# Designing a minibinder against a Parcubacteria CARD domain-containing protein

The target is a CARD domain-containing protein from the Parcubacteria group, and the sequence used here may be one domain of it. Its binding site is largely helical, mixing hydrophobic side chains with acidic ones, and takes in loop residues near the C-terminus.

Target sequence: MFDPIYNICYYKNNKNYLSIMSGQEATNNEILEAINTFATNTEKRFQGLEQKVGGLEQKITKVEATMVTKDYLDDKLSDLKGDLVVLMRKEDSKLCTLVDLLKNKKIISEAEVKGVLNMQPFP

The binder is a 65-residue minibinder that meets the target with two helices.

Starting binder sequence: QTIAEAIDDIVKLLERKLKEAQEVLKKYPKNKIKSFRAKMRISFNKYMIARYKLLLKAVEKNEAQ

Computed backbone of the complex, before any changes:
């Protein structure tokens, strides 16, 4: 509640939590599919960032006959690092969804929910 | 397949990709683009591994299977 990450998770999951509370419980198979889908979609989004880095390398190689300043490259790499931070923050929402599904299935306790959600958002 | 096993499989995949990126960083330390891409993968996978390991620990504590 007083943890900023916990508050963000609570607000985003209210809509999903209300759907679950309306008498529909996720099966173990549905939880397994959600876990695998979240991991797959996260990997695909990260691979998109990797492709942007690779595209920048190709563009720089083509421009070596002209002057490409260190500042231009550093600015583009800094933008991509910022995109990585945004991706990591979006993973907090997915973790909150998974934690709520597991709590509602009574696979983890409320104390364990707080333990998982209290990790630092950025190492 | 249990929920704990599914999470553990994800952690193992992330750890494998982390090791691959660490090898790229060792092989191309002076290549600015390849080293940056490897550092991104390392940072991201360390973050995801930490999150999934905490979730795995909680699930294993409460699952008997």
């Amino acid at each position: 509640m007083f943890d900023p990450i916990y508050n963000i998770c609570y607000y985003k999951n209210n809509k999903n939590y209300l759907s679950i509370m309306s008498g529909q419980e996720a099966t173990n198979n549905e939880i397994l599919e959600a876990i695998n889908t979240f991991a797959t979609n996260t990997e695909k989004r990260f691979q998109g960032l990797e492709q942007k880095v690779g595209g920048l390398e190709q563009k720089i190689t083509k421009v070596e006959a002209t002057m490409v300043t260190k500042d231009y490259l550093d600015d583009k790499l800094s933008d991509l690092k910022g995109d990585l931070v945004v991706l990591m923050r979006k993973e907090d929402s997915k973790l909150c969804t998974l934690v709520d599904l597991l709590k509602n299935k009574k696979i983890i306790s409320e104390a364990e929910v707080k333990g998982v959600l209290n990790m630092q958002p950025f190492p | 397949q249990t929920i704990a096993e599914a999470i553990d499989d994800i952690v193992k995949l992330l750890e494998r990709k982390l090791k691959e990126a660490q090898e790229v960083l060792k092989k191309y330390p002076k290549n600015k683009i390849k080293s940056f891409r490897a550092k991104m993968r390392i940072s991201f996978n360390k973050y995801m591994i930490a999150r999934y390991k905490l979730l795995l620990k909680a699930v294993e504590k409460n699952e008997a299977q």

All structures and binding effects here are model predictions, so experiments might show something different. Each trial makes one mutation in the best design so far and is compared with that design. A mutation is carried forward only if it improves the prediction.

## Along binder helix 2

In trial 1 the binder is given Y52M, and it is predicted to bind the target no differently. The tyrosine, in helix 2, only grazes target A39, and the methionine makes similarly faint contact with target F38 and L95. A few contacts shift elsewhere: binder K34 gains a salt bridge to target E57, for example, while binder N62 loses a hydrogen bond to the backbone of target I107. One marginal contact seems to be worth about as much as another, and Y52 stays.

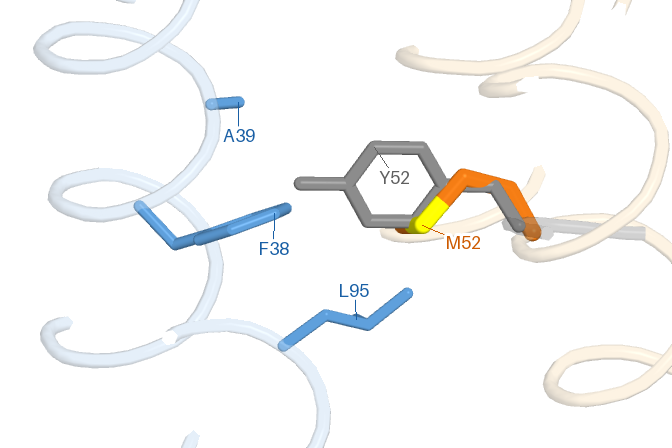
Binder mutation Y52M, with the old side chain in gray, the new one in orange, and target F38, A39 and L95 in blue. The close-ups each come from a single predicted structure, whose polar contacts are dashed; some don't hold up in repeat predictions, and the text doesn't count them.

Introduced into the binder in trial 2, E63T gives a predicted affinity that is conserved. The glutamate, near the end of helix 2, has no lasting contact with the target, and the threonine merely brushes target I107. The position is probably too peripheral for its charge to matter much, and E63 is retained.

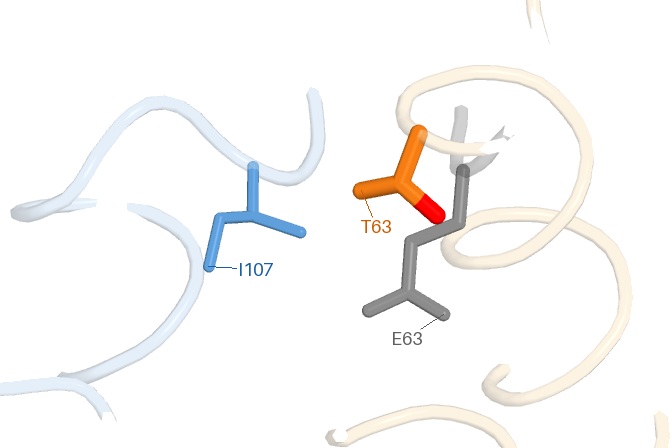
Binder mutation E63T beside target I107.

Modelled binding under A58Y, in trial 3, is impaired. Binder A58 lies against target E112, whereas the tyrosine variant cannot be placed on the target with confidence, so there are no new contacts to inspect. Where a methyl group already reaches the target, a large aromatic ring may simply have no room. The alanine stays.

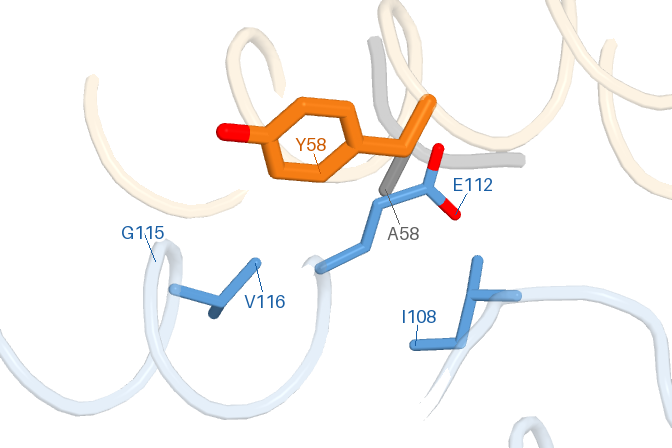
Binder mutation A58Y with target I108, E112, G115 and V116.

After K32A, in trial 4, predicted binding of the target improves greatly. At the start of helix 2, the lysine rests against target L73 and L77 and forms a salt bridge with target D74, but it also sits close to the positive charge of target K70. The alanine keeps only the contact with L73, and farther along the helix binder V59 loses touch with target I107.

A plausible reading is that relief from charge repulsion, together with no longer holding a charged group beside leucines, outweighs the lost salt bridge. A charged residue has to be judged by all of its neighbours. K32A is carried forward.

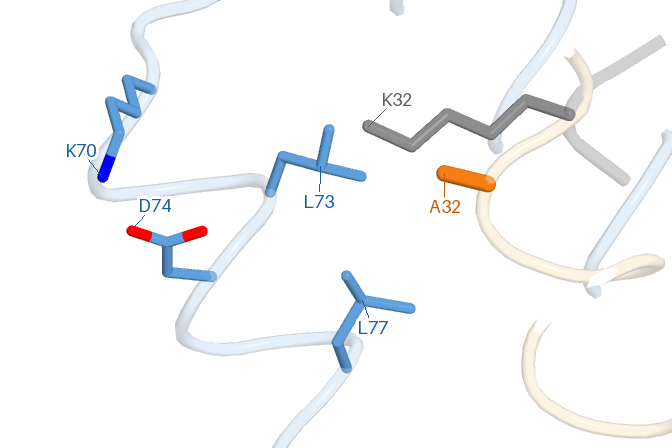
Binder mutation K32A with target K70, L73, D74 and L77.

For R37P, in trial 5, predicted affinity is severely compromised. Binder R37 lies against target V53 and L84, hydrophobic partners that suit the long aliphatic stem of arginine. With proline, no reliable bound arrangement emerges. Proline lacks that reach and cannot donate a backbone hydrogen bond, so it probably distorts helix 2 as well as removing the packing. R37 is kept.

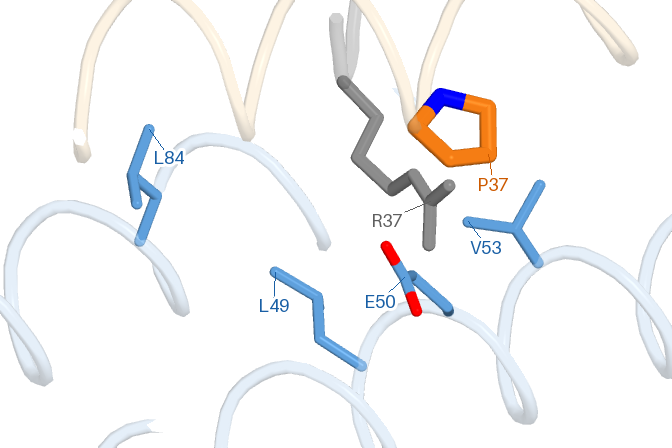
Binder mutation R37P with target L49, E50, V53 and L84.

## Around target M119

If the binder is given A50F, as in trial 6, it is expected to bind the target far worse. Binder A50, in helix 2, touches M119 in the target's C-terminal loop. Phenylalanine often pairs well with methionine, yet this variant has no dependable placement on the target. The rigid ring may crowd the loop, and the mutation is set aside.

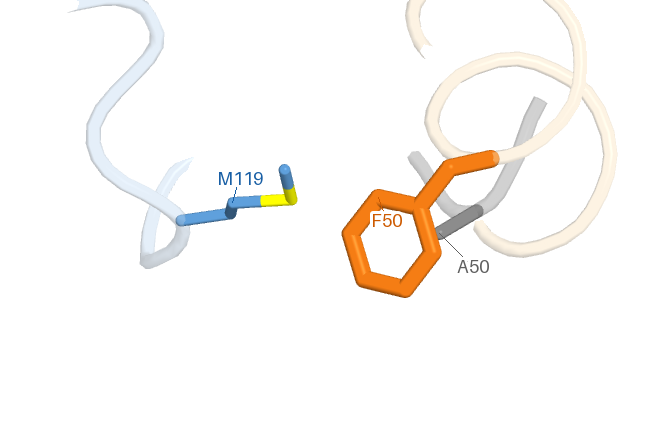
Binder mutation A50F beside target M119.

Introduced at the same position in trial 7, A50L leaves computed affinity about the same. The leucine gives up the alanine's contact with target M119 and finds no steady partner of its own. That contact therefore looks dispensable, and position 50 can accept something larger than alanine. The trouble with phenylalanine more likely lies in the particular bulk and shape of its ring. A50 stays.

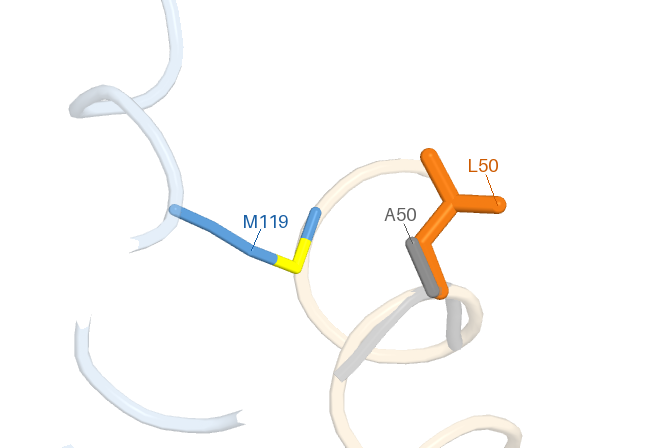
Binder mutation A50L beside target M119.

Predicted binding under R51W, in trial 8, is greatly impaired. In the best design so far, binder R51 reaches from helix 2 to form a salt bridge with target D92 and a hydrogen bond to the backbone of target V116, while nestling against target L95, L117 and M119. The tryptophan variant yields no trustworthy complex. An indole offers plenty of hydrophobic surface, but it has neither the charge nor the flexibility that appear to let arginine satisfy all these partners. R51 is retained.

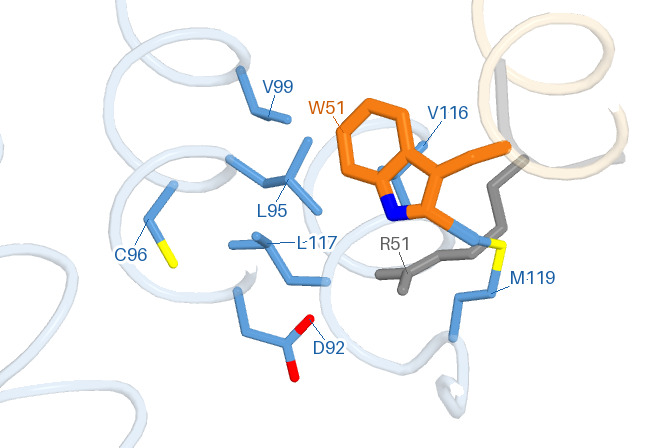
Binder mutation R51W with target D92, L95, V116, L117 and M119 among the residues drawn.

## Helix 1 and the middle of helix 2

After K17E, in trial 9, modelled binding remains comparable. The lysine, in helix 1, forms a salt bridge with target E43, and the glutamate has no persistent target contact. Since even a charge reversal is tolerated, this ion pair seems to contribute little, as is common where water can solvate the separated charges. K17 stays.

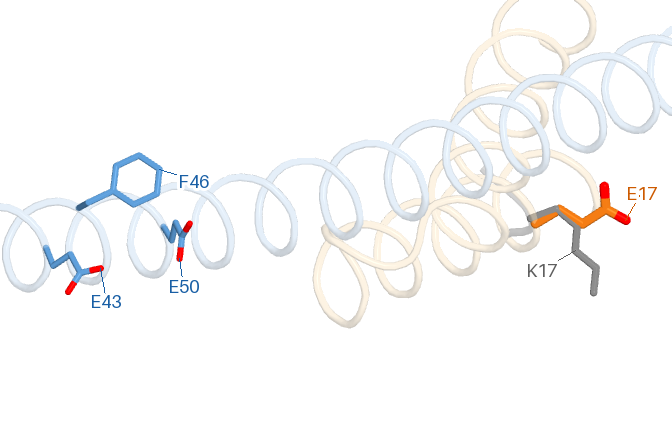
Binder mutation K17E with target E43, F46 and E50.

For R51I, in trial 10, computed affinity is heavily compromised. Isoleucine still touches target L95 and M119, but it loses the salt bridge to target D92, the hydrogen bond to target V116 and the contact with target L117. Packing also rearranges elsewhere, with binder M40 moving from target M88 to F46, and binder F44 leaving target E91 and F122.

Hydrophobic contact alone appears insufficient here, and R51 is kept. The contrast with K17E suggests that a salt bridge matters more when the same side chain is also held by packing and a hydrogen bond.

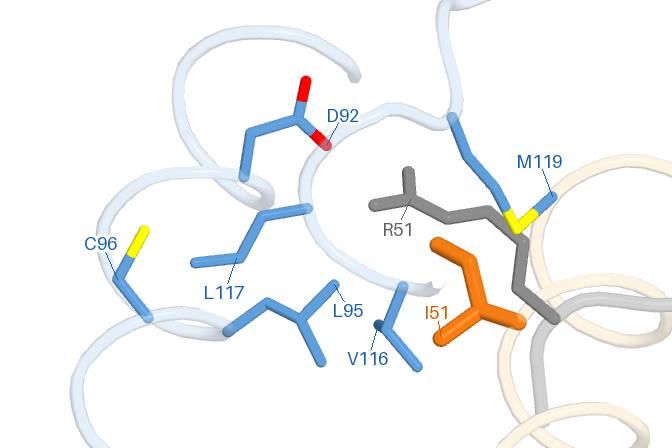
Binder mutation R51I with target D92, L95, C96, V116, L117 and M119.

Given I3L in trial 11, the binder is expected to bind the target about as well as before. Near the start of helix 1, the isoleucine meets target I31 and L32, whereas the leucine meets target L102 and I107. Binder L55 also loses contact with target V116. This looks like an even trade between hydrophobic patches, and I3 remains.

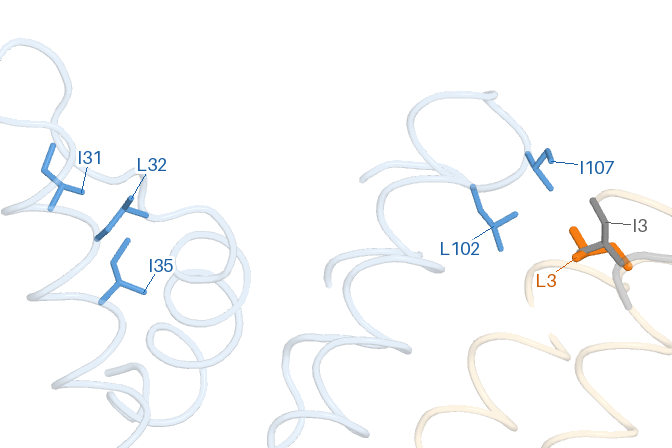
Binder mutation I3L with target I31, L32, I35, L102 and I107.

## Helix 2 against the target's C-terminal region

Under Y47P, in trial 12, predicted binding is severely impaired. Binder Y47 lies against target P121 and F122, while the proline makes no stable contact. Binder M40, F44 and M48 lose their respective contacts with target M88, F122 and D92, and new packing on target V53 and F46 apparently fails to compensate. A proline in the middle of helix 2 probably disturbs the neighbouring turns as well as its own site. It is not carried forward.

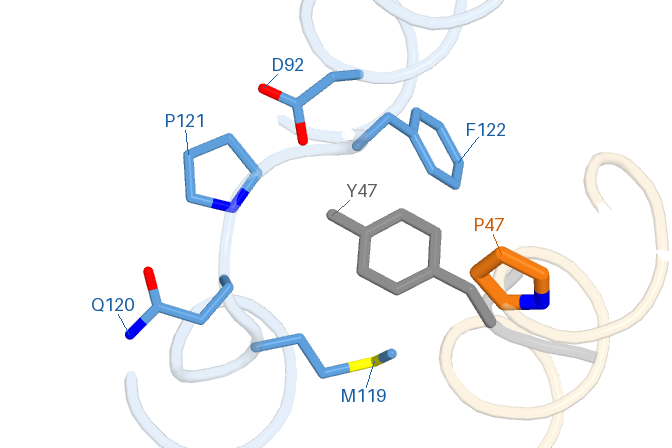
Binder mutation Y47P with target D92, M119, Q120, P121 and F122.

After F44I, in trial 13, computed binding deteriorates sharply. The phenylalanine spans target M88, E91 and F122, linking a helix to the C-terminal loop. Isoleucine keeps F122 and picks up target L84, but no longer meets M88 or E91, and binder M40 and M48 lose their contacts with target M88 and D92. Both side chains are hydrophobic, so the difference probably lies in the reach and flat face of the ring. F44 stays.

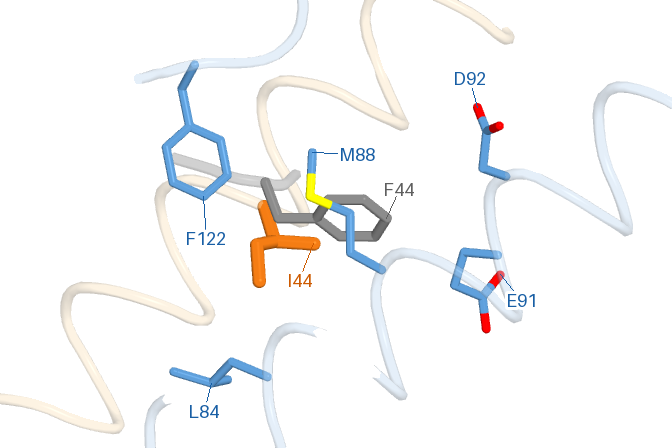
Binder mutation F44I with target L84, M88, E91, D92 and F122.

For Y47V, in trial 14, predicted affinity is improved. Where the tyrosine touches target P121 and F122, the valine touches target M119 and P121. Around it, binder F44 gains contact with target P121, binder R51 adds a hydrogen bond to the backbone of target M119, and binder L54 reaches target G115. Binder M48 and A50 lose contact with target D92 and M119, respectively.

The smaller side chain seems to let the target's loop settle more closely against helix 2. This also suggests that Y47P suffers from what proline introduces more than from the missing ring. Y47V joins K32A in the best design so far.

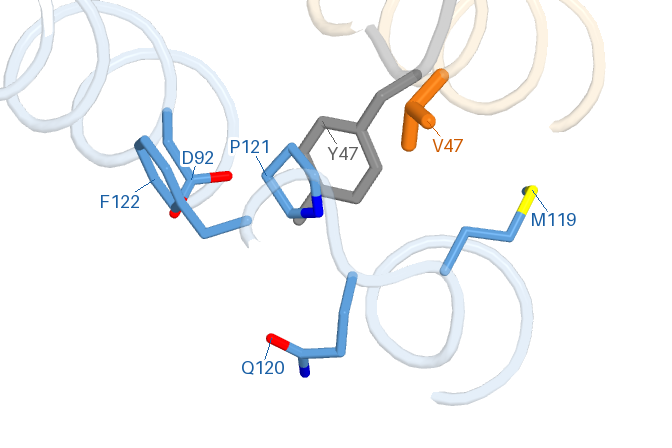
Binder mutation Y47V with target D92, M119, Q120, P121 and F122.

In trial 15, R51M leaves modelled affinity badly compromised. The arginine now hydrogen bonds to the backbone at both target V116 and M119, alongside its packing and its salt bridge to target D92. How the methionine variant would sit on the target is uncertain. Methionine is long and flexible but uncharged, so together with tryptophan and isoleucine it points to the guanidinium group as the likely requirement. R51 is kept.

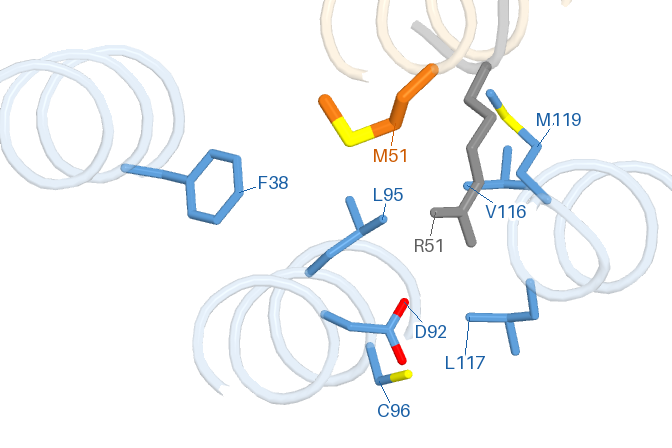
Binder mutation R51M with target D92, L95, V116, L117 and M119 among the residues drawn.

If the binder is given N62Y, as in trial 16, it is predicted to bind the target better. Near the end of helix 2, the asparagine touches target I107 and hydrogen bonds to its backbone. The tyrosine keeps the packing without the hydrogen bond. Its ring may cover the isoleucine more effectively, but the contacts alone do not explain the gain. N62Y is carried forward.

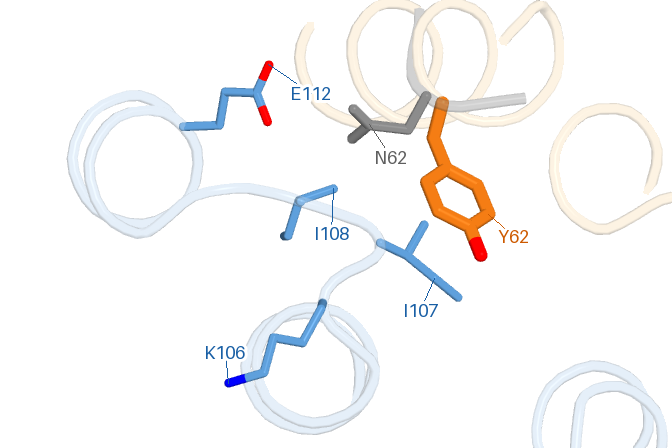
Binder mutation N62Y with target K106, I107, I108 and E112.

## The interface as a whole

The best design of the series carries K32A, Y47V and N62Y. It is predicted to bind far better than the starting design, and its interface is modelled with confidence.

Final binder sequence: QTIAEAIDDIVKLLERKLKEAQEVLKKYPKNAIKSFRAKMRISFNKVMIARYKLLLKAVEKYEAQ

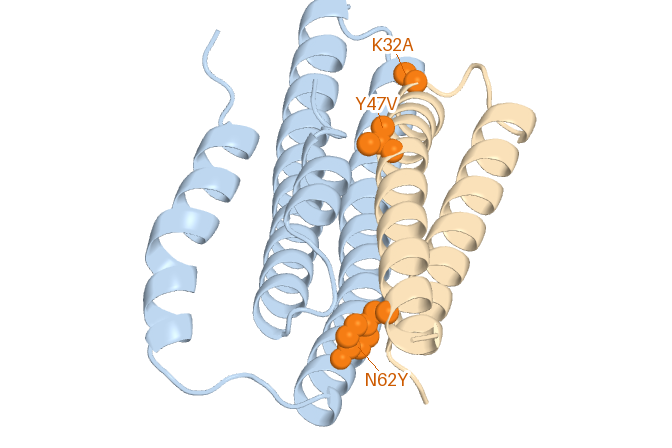
The whole final complex, with the target in pale blue, the binder in pale orange and the side chains that differ from the start as orange spheres.

The predictions favor a binder whose interface is carried by an unbroken helix 2. At its centre they favor arginine at position 51, to pair with target D92 and hydrogen bond to the target backbone, and phenylalanine at 44, to fit among target M88, E91, P121 and F122. Binder F36, M40, L54 and L55 extend the hydrophobic face, although no trial tests them individually.

Around this core, the predictions favor alanine over lysine at binder position 32, a compact valine at 47 against the target's C-terminal loop, a small side chain at 58, and tyrosine at 62 beside target I107. Binder positions 3, 17, 52 and 63 each tolerate the one substitution tried, and position 50 tolerates leucine. The changes to avoid, by these predictions, are proline within helix 2, bulky aromatic rings at 50 or 58, isoleucine in place of F44, and hydrophobic replacements for R51.